Biochemist: The target is an excisionase family DNA binding domain-containing protein from Pseudomonadota: MNQQHLQRGAQPPQSDLLTTEQAAAYLGVKPRSLEVWRCVGRYGLPYLKVGRLVRYRQSDLDAFLERNVRVDHAA

The starting antibody Fv is: VH: EVQLVESGGGLVQPGGSLRLSCAASGFKGKNGRMHWVRQAPGKGLEWVASILMSADDTSYADSVKGRFTISADTSKNTAYLQMNSLRAEDTAVYYCARLDIKKTPHASLKIYWGQGTLVTVSS VL: DIQMTQSPSSLSASVGDRVTITCRASQSISNLFAWYQQKPGKAPKLLIYSASYLDSGVPSRFSGSRSGTDFTLTISSLQPEDFATYYCQQYYDTSWTFGQGTKVEIK

Predicted complex (target, then binder):
Amino acid sequence: MNQQHLQRGAQPPQSDLLTTEQAAAYLGVKPRSLEVWRCVGRYGLPYLKVGRLVRYRQSDLDAFLERNVRVDHAA
Amino acid sequence: EVQLVESGGGLVQPGGSLRLSCAASGFKGKNGRMHWVRQAPGKGLEWVASILMSADDTSYADSVKGRFTISADTSKNTAYLQMNSLRAEDTAVYYCARLDIKKTPHASLKIYWGQGTLVTVSS
Amino acid sequence: DIQMTQSPSSLSASVGDRVTITCRASQSISNLFAWYQQKPGKAPKLLIYSASYLDSGVPSRFSGSRSGTDFTLTISSLQPEDFATYYCQQYYDTSWTFGQGTKVEIK
Repeated sequence: MNQQHLQRGAQPPQSDLLTTEQAAAYLGVKPRSLEVWRCVGRYGLPYLKVGRLVRYRQSDLDAFLERNVRVDHAA
Repeated sequence: EVQLVESGGGLVQPGGSLRLSCAASGFKGKNGRMHWVRQAPGKGLEWVASILMSADDTSYADSVKGRFTISADTSKNTAYLQMNSLRAEDTAVYYCARLDIKKTPHASLKIYWGQGTLVTVSS
Repeated sequence: DIQMTQSPSSLSASVGDRVTITCRASQSISNLFAWYQQKPGKAPKLLIYSASYLDSGVPSRFSGSRSGTDFTLTISSLQPEDFATYYCQQYYDTSWTFGQGTKVEIK
């Protein structure tokens, strides 16, 4: 079993890590918007790399929503 | 425990107005996106509108653009649907709904629904 | 909009039958997909979310699966309380869309 402990020192990762598609649906944006935001460093939304995979922590998505940022929607 | 409660439905004449409310509780994030979905008698489900409560980012189905306005009061964790210029075809049960994360061995997204409130548009 | 093409529109079945309902999305939607059951005069009841997870309290005779953009609801042994209308839904895009429904009737 690889990783109860994990990317955050001694604490195990939360089971609330979301894929790009799940995070996009949660926020109500297109997945391509999140891909662009990561690439250009826009809006300061944190993400994690797990190997080659990108994941979003629910707490970071909720904190992002609390900031009341108006965002562009990718076409 | 998460809960969504709709209110404000009733009988109204064509051309009239109603305001629906959806009060949310128990969700981890208070500023998530709220949706309205309706079902006319004997018909299927139709998405109506959504709002990202914290950012006032809205979207509408074409059938209601210009007539319905979705809004939110984040301090009350409540979304509203102001329905103007109502037509007989707007007669439906109106549900509010919201995505949230359900913890399982890995994260998954689930939609939570309210009980619905009936709007009848009739002479 | 993402179109959800549900089939069949209706079917007749007997108690104990295996019933299969399908829904095809017009584009990739990942597993952001749900099945609902609705009885006359009642609100829709969530059966399956994320394409394959049973909602709390849903009997294990219900199952959901995905192959690409094709989604399937299976009732392994139809019970009298399962005669209802079933709807599929995508929630990949903010503009949610639903299938037109499948009415499951007693034979």

Where do they meet?

Structural biologist: On helices and loops within target stretches Q14–P31 and Q58–H73. Numbering is sequential along each chain, and residues without VH or VL are the target's. All structures and outcomes here come from computation, not an assay.

Biochemist: In CDR-H2, VH S54 hydrogen-bonds to N68 and L65's backbone, and VH D56's backbone to R70. True or false: VH S54L/D56P changes binding very little.

Structural biologist: True, as predicted, so the starting design stays. Leucine rests against L65, perhaps offsetting the lost bonds, while proline makes no lasting contact.

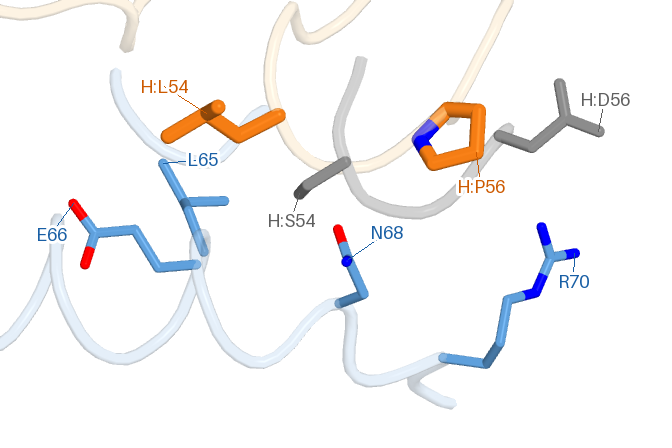
VH S54L/D56P near L65, N68 and R70, with old side chains gray, new ones orange and target residues blue. Only one of the repeated predictions is pictured each time, with dashes for its possible hydrogen bonds; the discussion ignores those that don't recur across predictions.

Biochemist: VH K103 in CDR-H3 grazes S15 and D16; VL L32 in CDR-L1 lies against E21 and A25. Would VH K103D/VL L32Y be a step backward?

Structural biologist: Yes, predicted binding worsens sharply, with no reliable pose. Aspartate may repel D16, or tyrosine may crowd the helix.

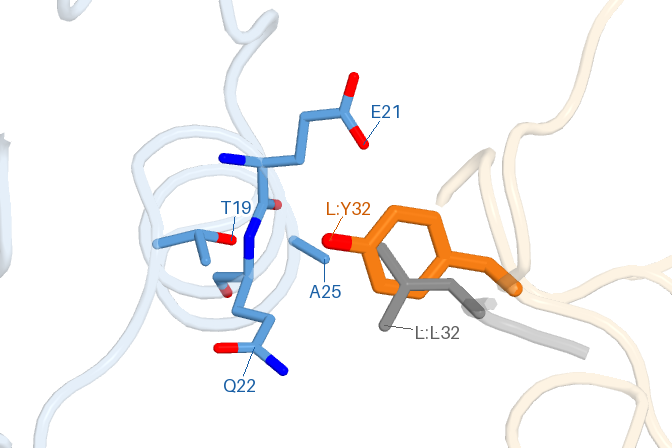
VL L32Y near E21, Q22 and A25.

Biochemist: VH D57 hydrogen-bonds to H73, and VH L109 in CDR-H3 covers Q22, A25 and Y26. What would you expect from VH D57Q/L109K?

Structural biologist: Much weaker binding, probably, and the placement is uncertain. Burying lysine's charge against that helix could be costly, though glutamine may contribute.

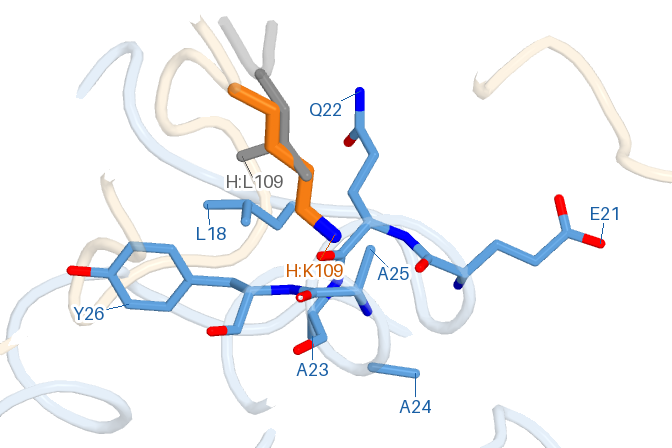
VH L109K overlaid on the earlier pose, near Q22, A25 and Y26.

Biochemist: VH A107's backbone bonds to Q22; VL Y92 in CDR-L3 touches E21 and P31. True or false: VH A107D/VL Y92F makes little difference.

Structural biologist: False; predicted binding deteriorates. Without a trustworthy pose, I can't say whether the added charge or the missing hydroxyl matters.

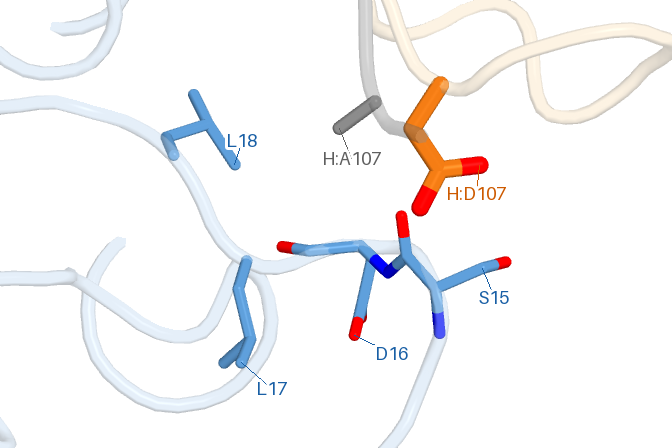
VH A107D overlaid on the earlier pose, near D16 and L18.

Biochemist: VH S54 still bonds to L65 and N68, and VH A55's backbone to R70. Is VH S54N/A55M a step backward?

Structural biologist: No, a predicted step forward, making this the best design so far. Asparagine keeps the L65 backbone bond, and methionine reaches F64, L65 and V69. Covering that hydrophobic patch plausibly helps, though neither mutation appears alone.

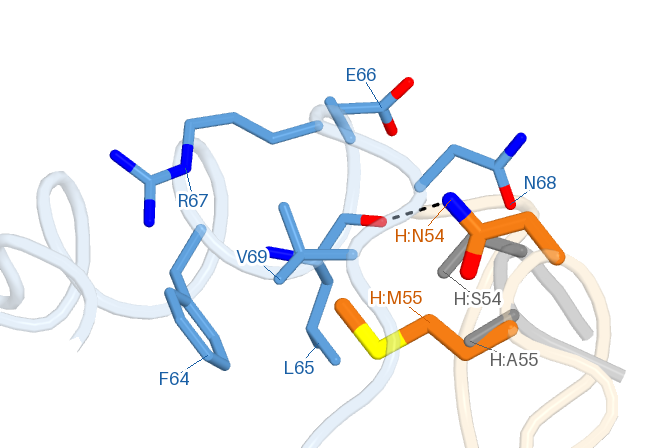
VH S54N/A55M near F64, L65 and V69.

Biochemist: VH N31 in CDR-H1 touches L65 and bonds to E66; VH L109 covers Q22, A25 and Y26. What about adding VH N31R/L109F?

Structural biologist: Expect weaker binding, likely. Arginine only brushes L65, phenylalanine trades A25 for L18, and CDR-H2 loses contacts with L65 and H73. The larger side chains may unsettle the fit.

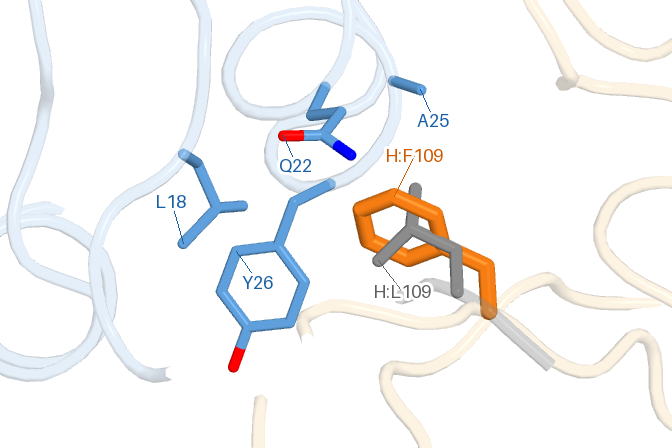
VH L109F near L18, Q22, A25 and Y26.

Biochemist: In CDR-H3, VH K102 has no stable contact, and VH H106 leans on Q14. True or false: VH K102V/H106S barely changes binding.

Structural biologist: False; predicted binding improves, and both mutations carry forward. Valine makes no lasting contact and serine just skims Q14 and S15, so contacts don't explain the gain.

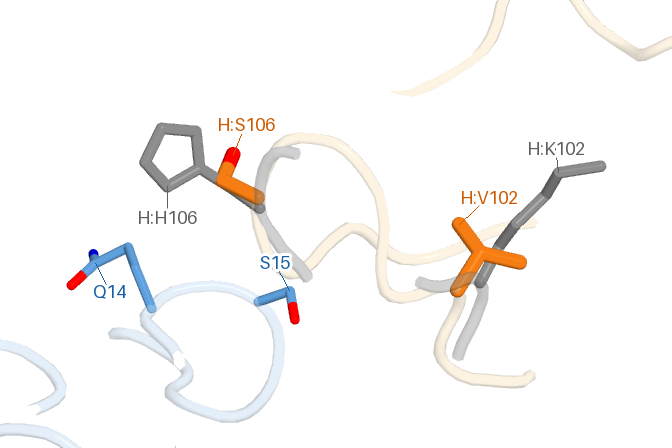
VH K102V/H106S near Q14 and S15.

Biochemist: VH I101 nestles against L18, Y26 and Q58; VL T94 bonds to G28's backbone. Would VH I101N/VL T94V set us back?

Structural biologist: No, the prediction improves, so this becomes the best design so far. Asparagine hydrogen-bonds to Q58 and S15's backbone, while valine rests on G28. Elsewhere, VH D56 gains a salt bridge with R70, and VH R33 and VH N54 gain bonds to the target's backbone. The benefit may come from this wider polar network.

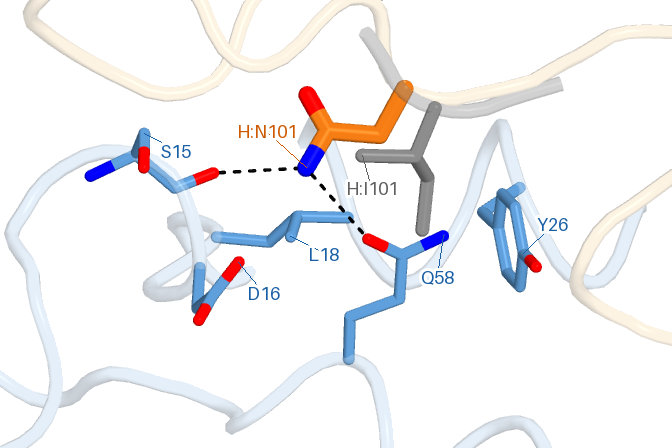
VH I101N near S15, L18, Y26 and Q58.

Biochemist: VH N31 touches L65, and VH N101 bonds to S15 and Q58. What do you expect from VH N31L/N101I?

Structural biologist: Probably weaker binding. Leucine contacts L65 and E66, and isoleucine returns to L18, Y26 and Q58. Hydrogen bonds disappear at VH 101, VH N54 and VL S30, and the packing apparently can't compensate.

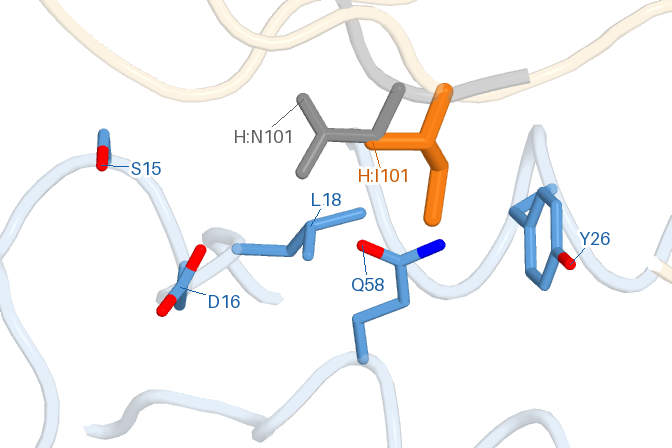
VH N101I near S15, L18, Y26 and Q58.

Biochemist: VH L52 touches L65, and VH N54 bonds to the backbone of L65, E66 and R67. True or false: VH L52N/N54S changes little.

Structural biologist: True in the prediction, so neither is kept. Serine retains the L65 bond, and the new asparagine bonds to the L27 and G28 backbone. That may balance the losses, which include the R70 salt bridge.

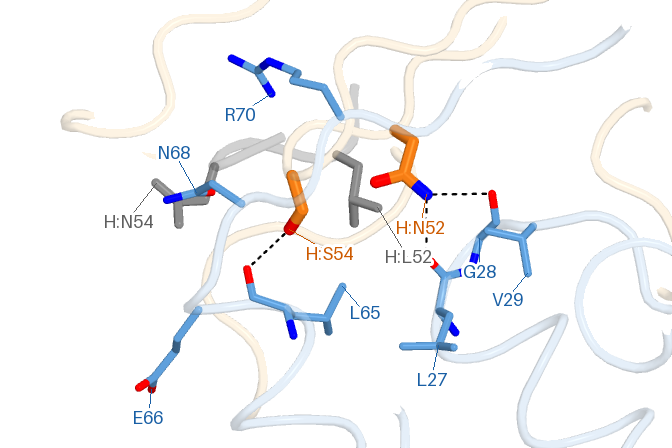
VH L52N/N54S near L27, G28, L65 and R70.

Biochemist: VH R33 bonds to the L27 and G28 backbone, and VH L99 touches A25. Would VH R33Y/L99F be a step backward?

Structural biologist: Yes, predicted binding worsens greatly. Tyrosine lies on L27 and G28 without those bonds, phenylalanine meets A25 and Y26, and the pose shifts, costing VH N54 its bonds to E66 and R67. Two rings may be too bulky here.

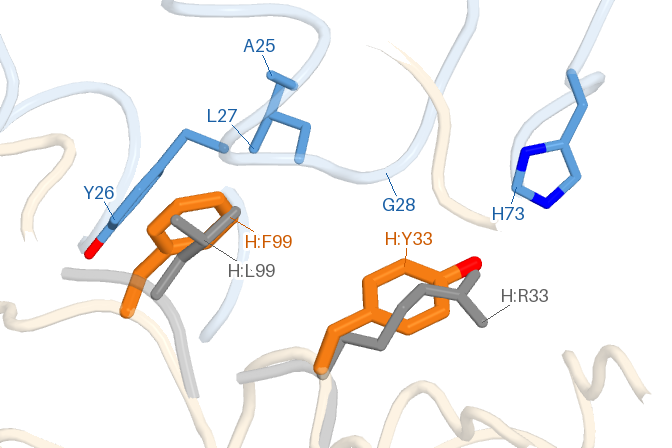
VH R33Y/L99F near A25, Y26, L27 and G28, with the old binder overlaid on the new pose.

Biochemist: VH N101 holds S15 and Q58, and VH L109 covers Q22, A25 and Y26. What would VH N101D/L109K do?

Structural biologist: Expect far weaker binding, with no dependable pose. Aspartate lacks asparagine's hydrogen-bond donor, and lysine again puts charge on a packing surface, so either could be responsible.

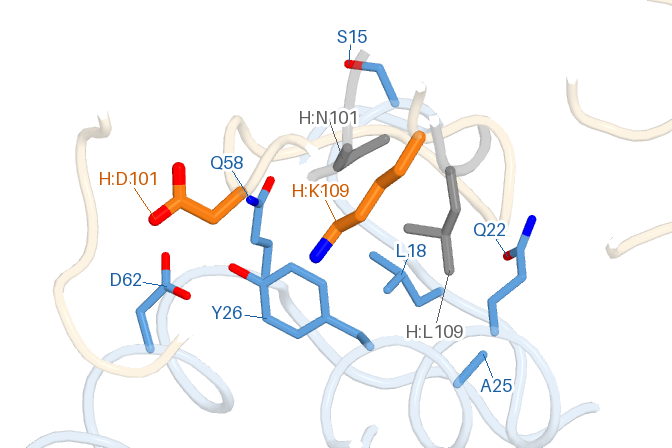
VH N101D/L109K overlaid on the earlier pose, near S15, Y26 and Q58.

Biochemist: VH G29 in CDR-H1 grazes D62, and VH N54 grips the L65–R67 backbone. True or false: VH G29I/N54S has little effect.

Structural biologist: False; predicted binding deteriorates severely. Isoleucine finds no steady partner, serine touches L65 and bonds to R70 through its own backbone, and VH M55 leaves F64 and V69. Serine was tolerated alongside VH L52N, so losing glycine's flexibility may matter, or that earlier partner compensated.

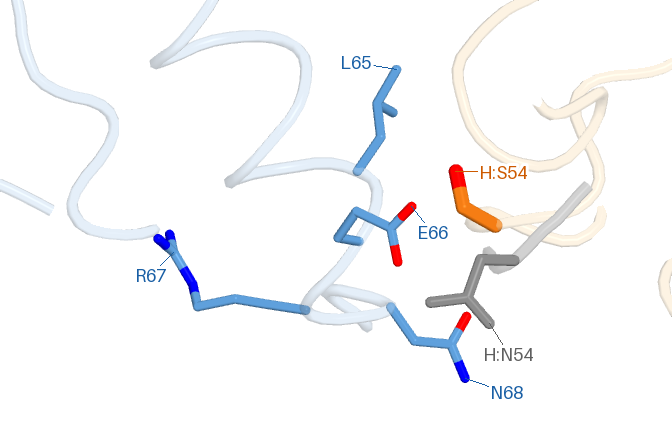
VH N54S near L65, E66 and R67.

Biochemist: VH A107 touches L18 and bonds through its backbone to Q14 and Q22; VH S108 brushes Q22. Is VH A107V/S108N a step backward?

Structural biologist: Yes, modelled binding worsens. Valine contacts L18 and Q22 without those bonds, and asparagine has no lasting contact. A branched side chain may hold the loop too far away.

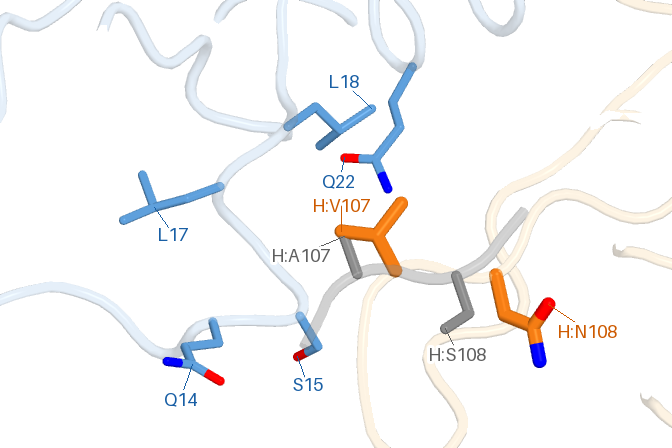
VH A107V/S108N near Q14, L18 and Q22.

Biochemist: VH N101 bonds to S15 and Q58, while VL S95 in CDR-L3 has no steady contact. What do you expect from VH N101I/VL S95P?

Structural biologist: Weaker binding, likely. Isoleucine again swaps hydrogen bonds for packing on L18, Y26 and Q58. Proline makes no stable contact, and VL loses contacts with E21 and G28. Both returns to isoleucine fare worse, suggesting asparagine suits this site, though each has a companion mutation.

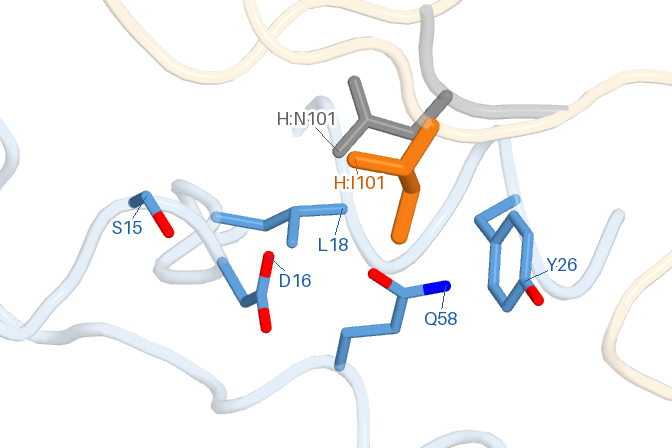
VH N101I near S15, L18, Y26 and Q58.

Biochemist: Which design is best overall?

Structural biologist: The one with VH S54N/A55M/I101N/K102V/H106S and VL T94V. It is predicted to bind far better than the start, with moderate confidence in the interface.

Its sequence is: VH: EVQLVESGGGLVQPGGSLRLSCAASGFKGKNGRMHWVRQAPGKGLEWVASILMNMDDTSYADSVKGRFTISADTSKNTAYLQMNSLRAEDTAVYYCARLDNVKTPSASLKIYWGQGTLVTVSS VL: DIQMTQSPSSLSASVGDRVTITCRASQSISNLFAWYQQKPGKAPKLLIYSASYLDSGVPSRFSGSRSGTDFTLTISSLQPEDFATYYCQQYYDVSWTFGQGTKVEIK

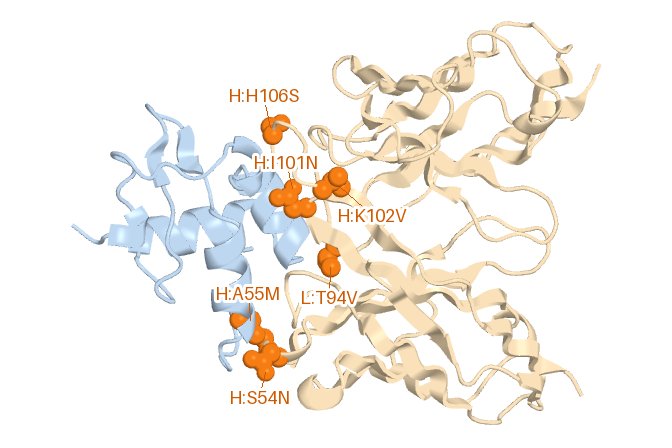
The final complex, target pale blue and binder pale orange, with side chains that differ from the start as orange spheres.

Biochemist: So what does this target want?

Structural biologist: The predictions favor methionine at VH 55 against F64, L65 and V69, and leucines at VH 99, VH 109 and VL 32 along the E21–Y26 helix. Around that packing, they favor hydrogen-bond donors for the target's backbone at VH R33, VH N54 and VH N101, and a small residue at VH 107. Opposite charges pair VH D56 with R70, VH K103 with D16, and VL D93 with K30.

They disfavor replacing those leucines with rings, putting lysine at VH 109 or aspartate at VH 101, 103 or 107, and trading backbone bonds for bulk. Since every step changes two residues, each single-position preference remains an inference.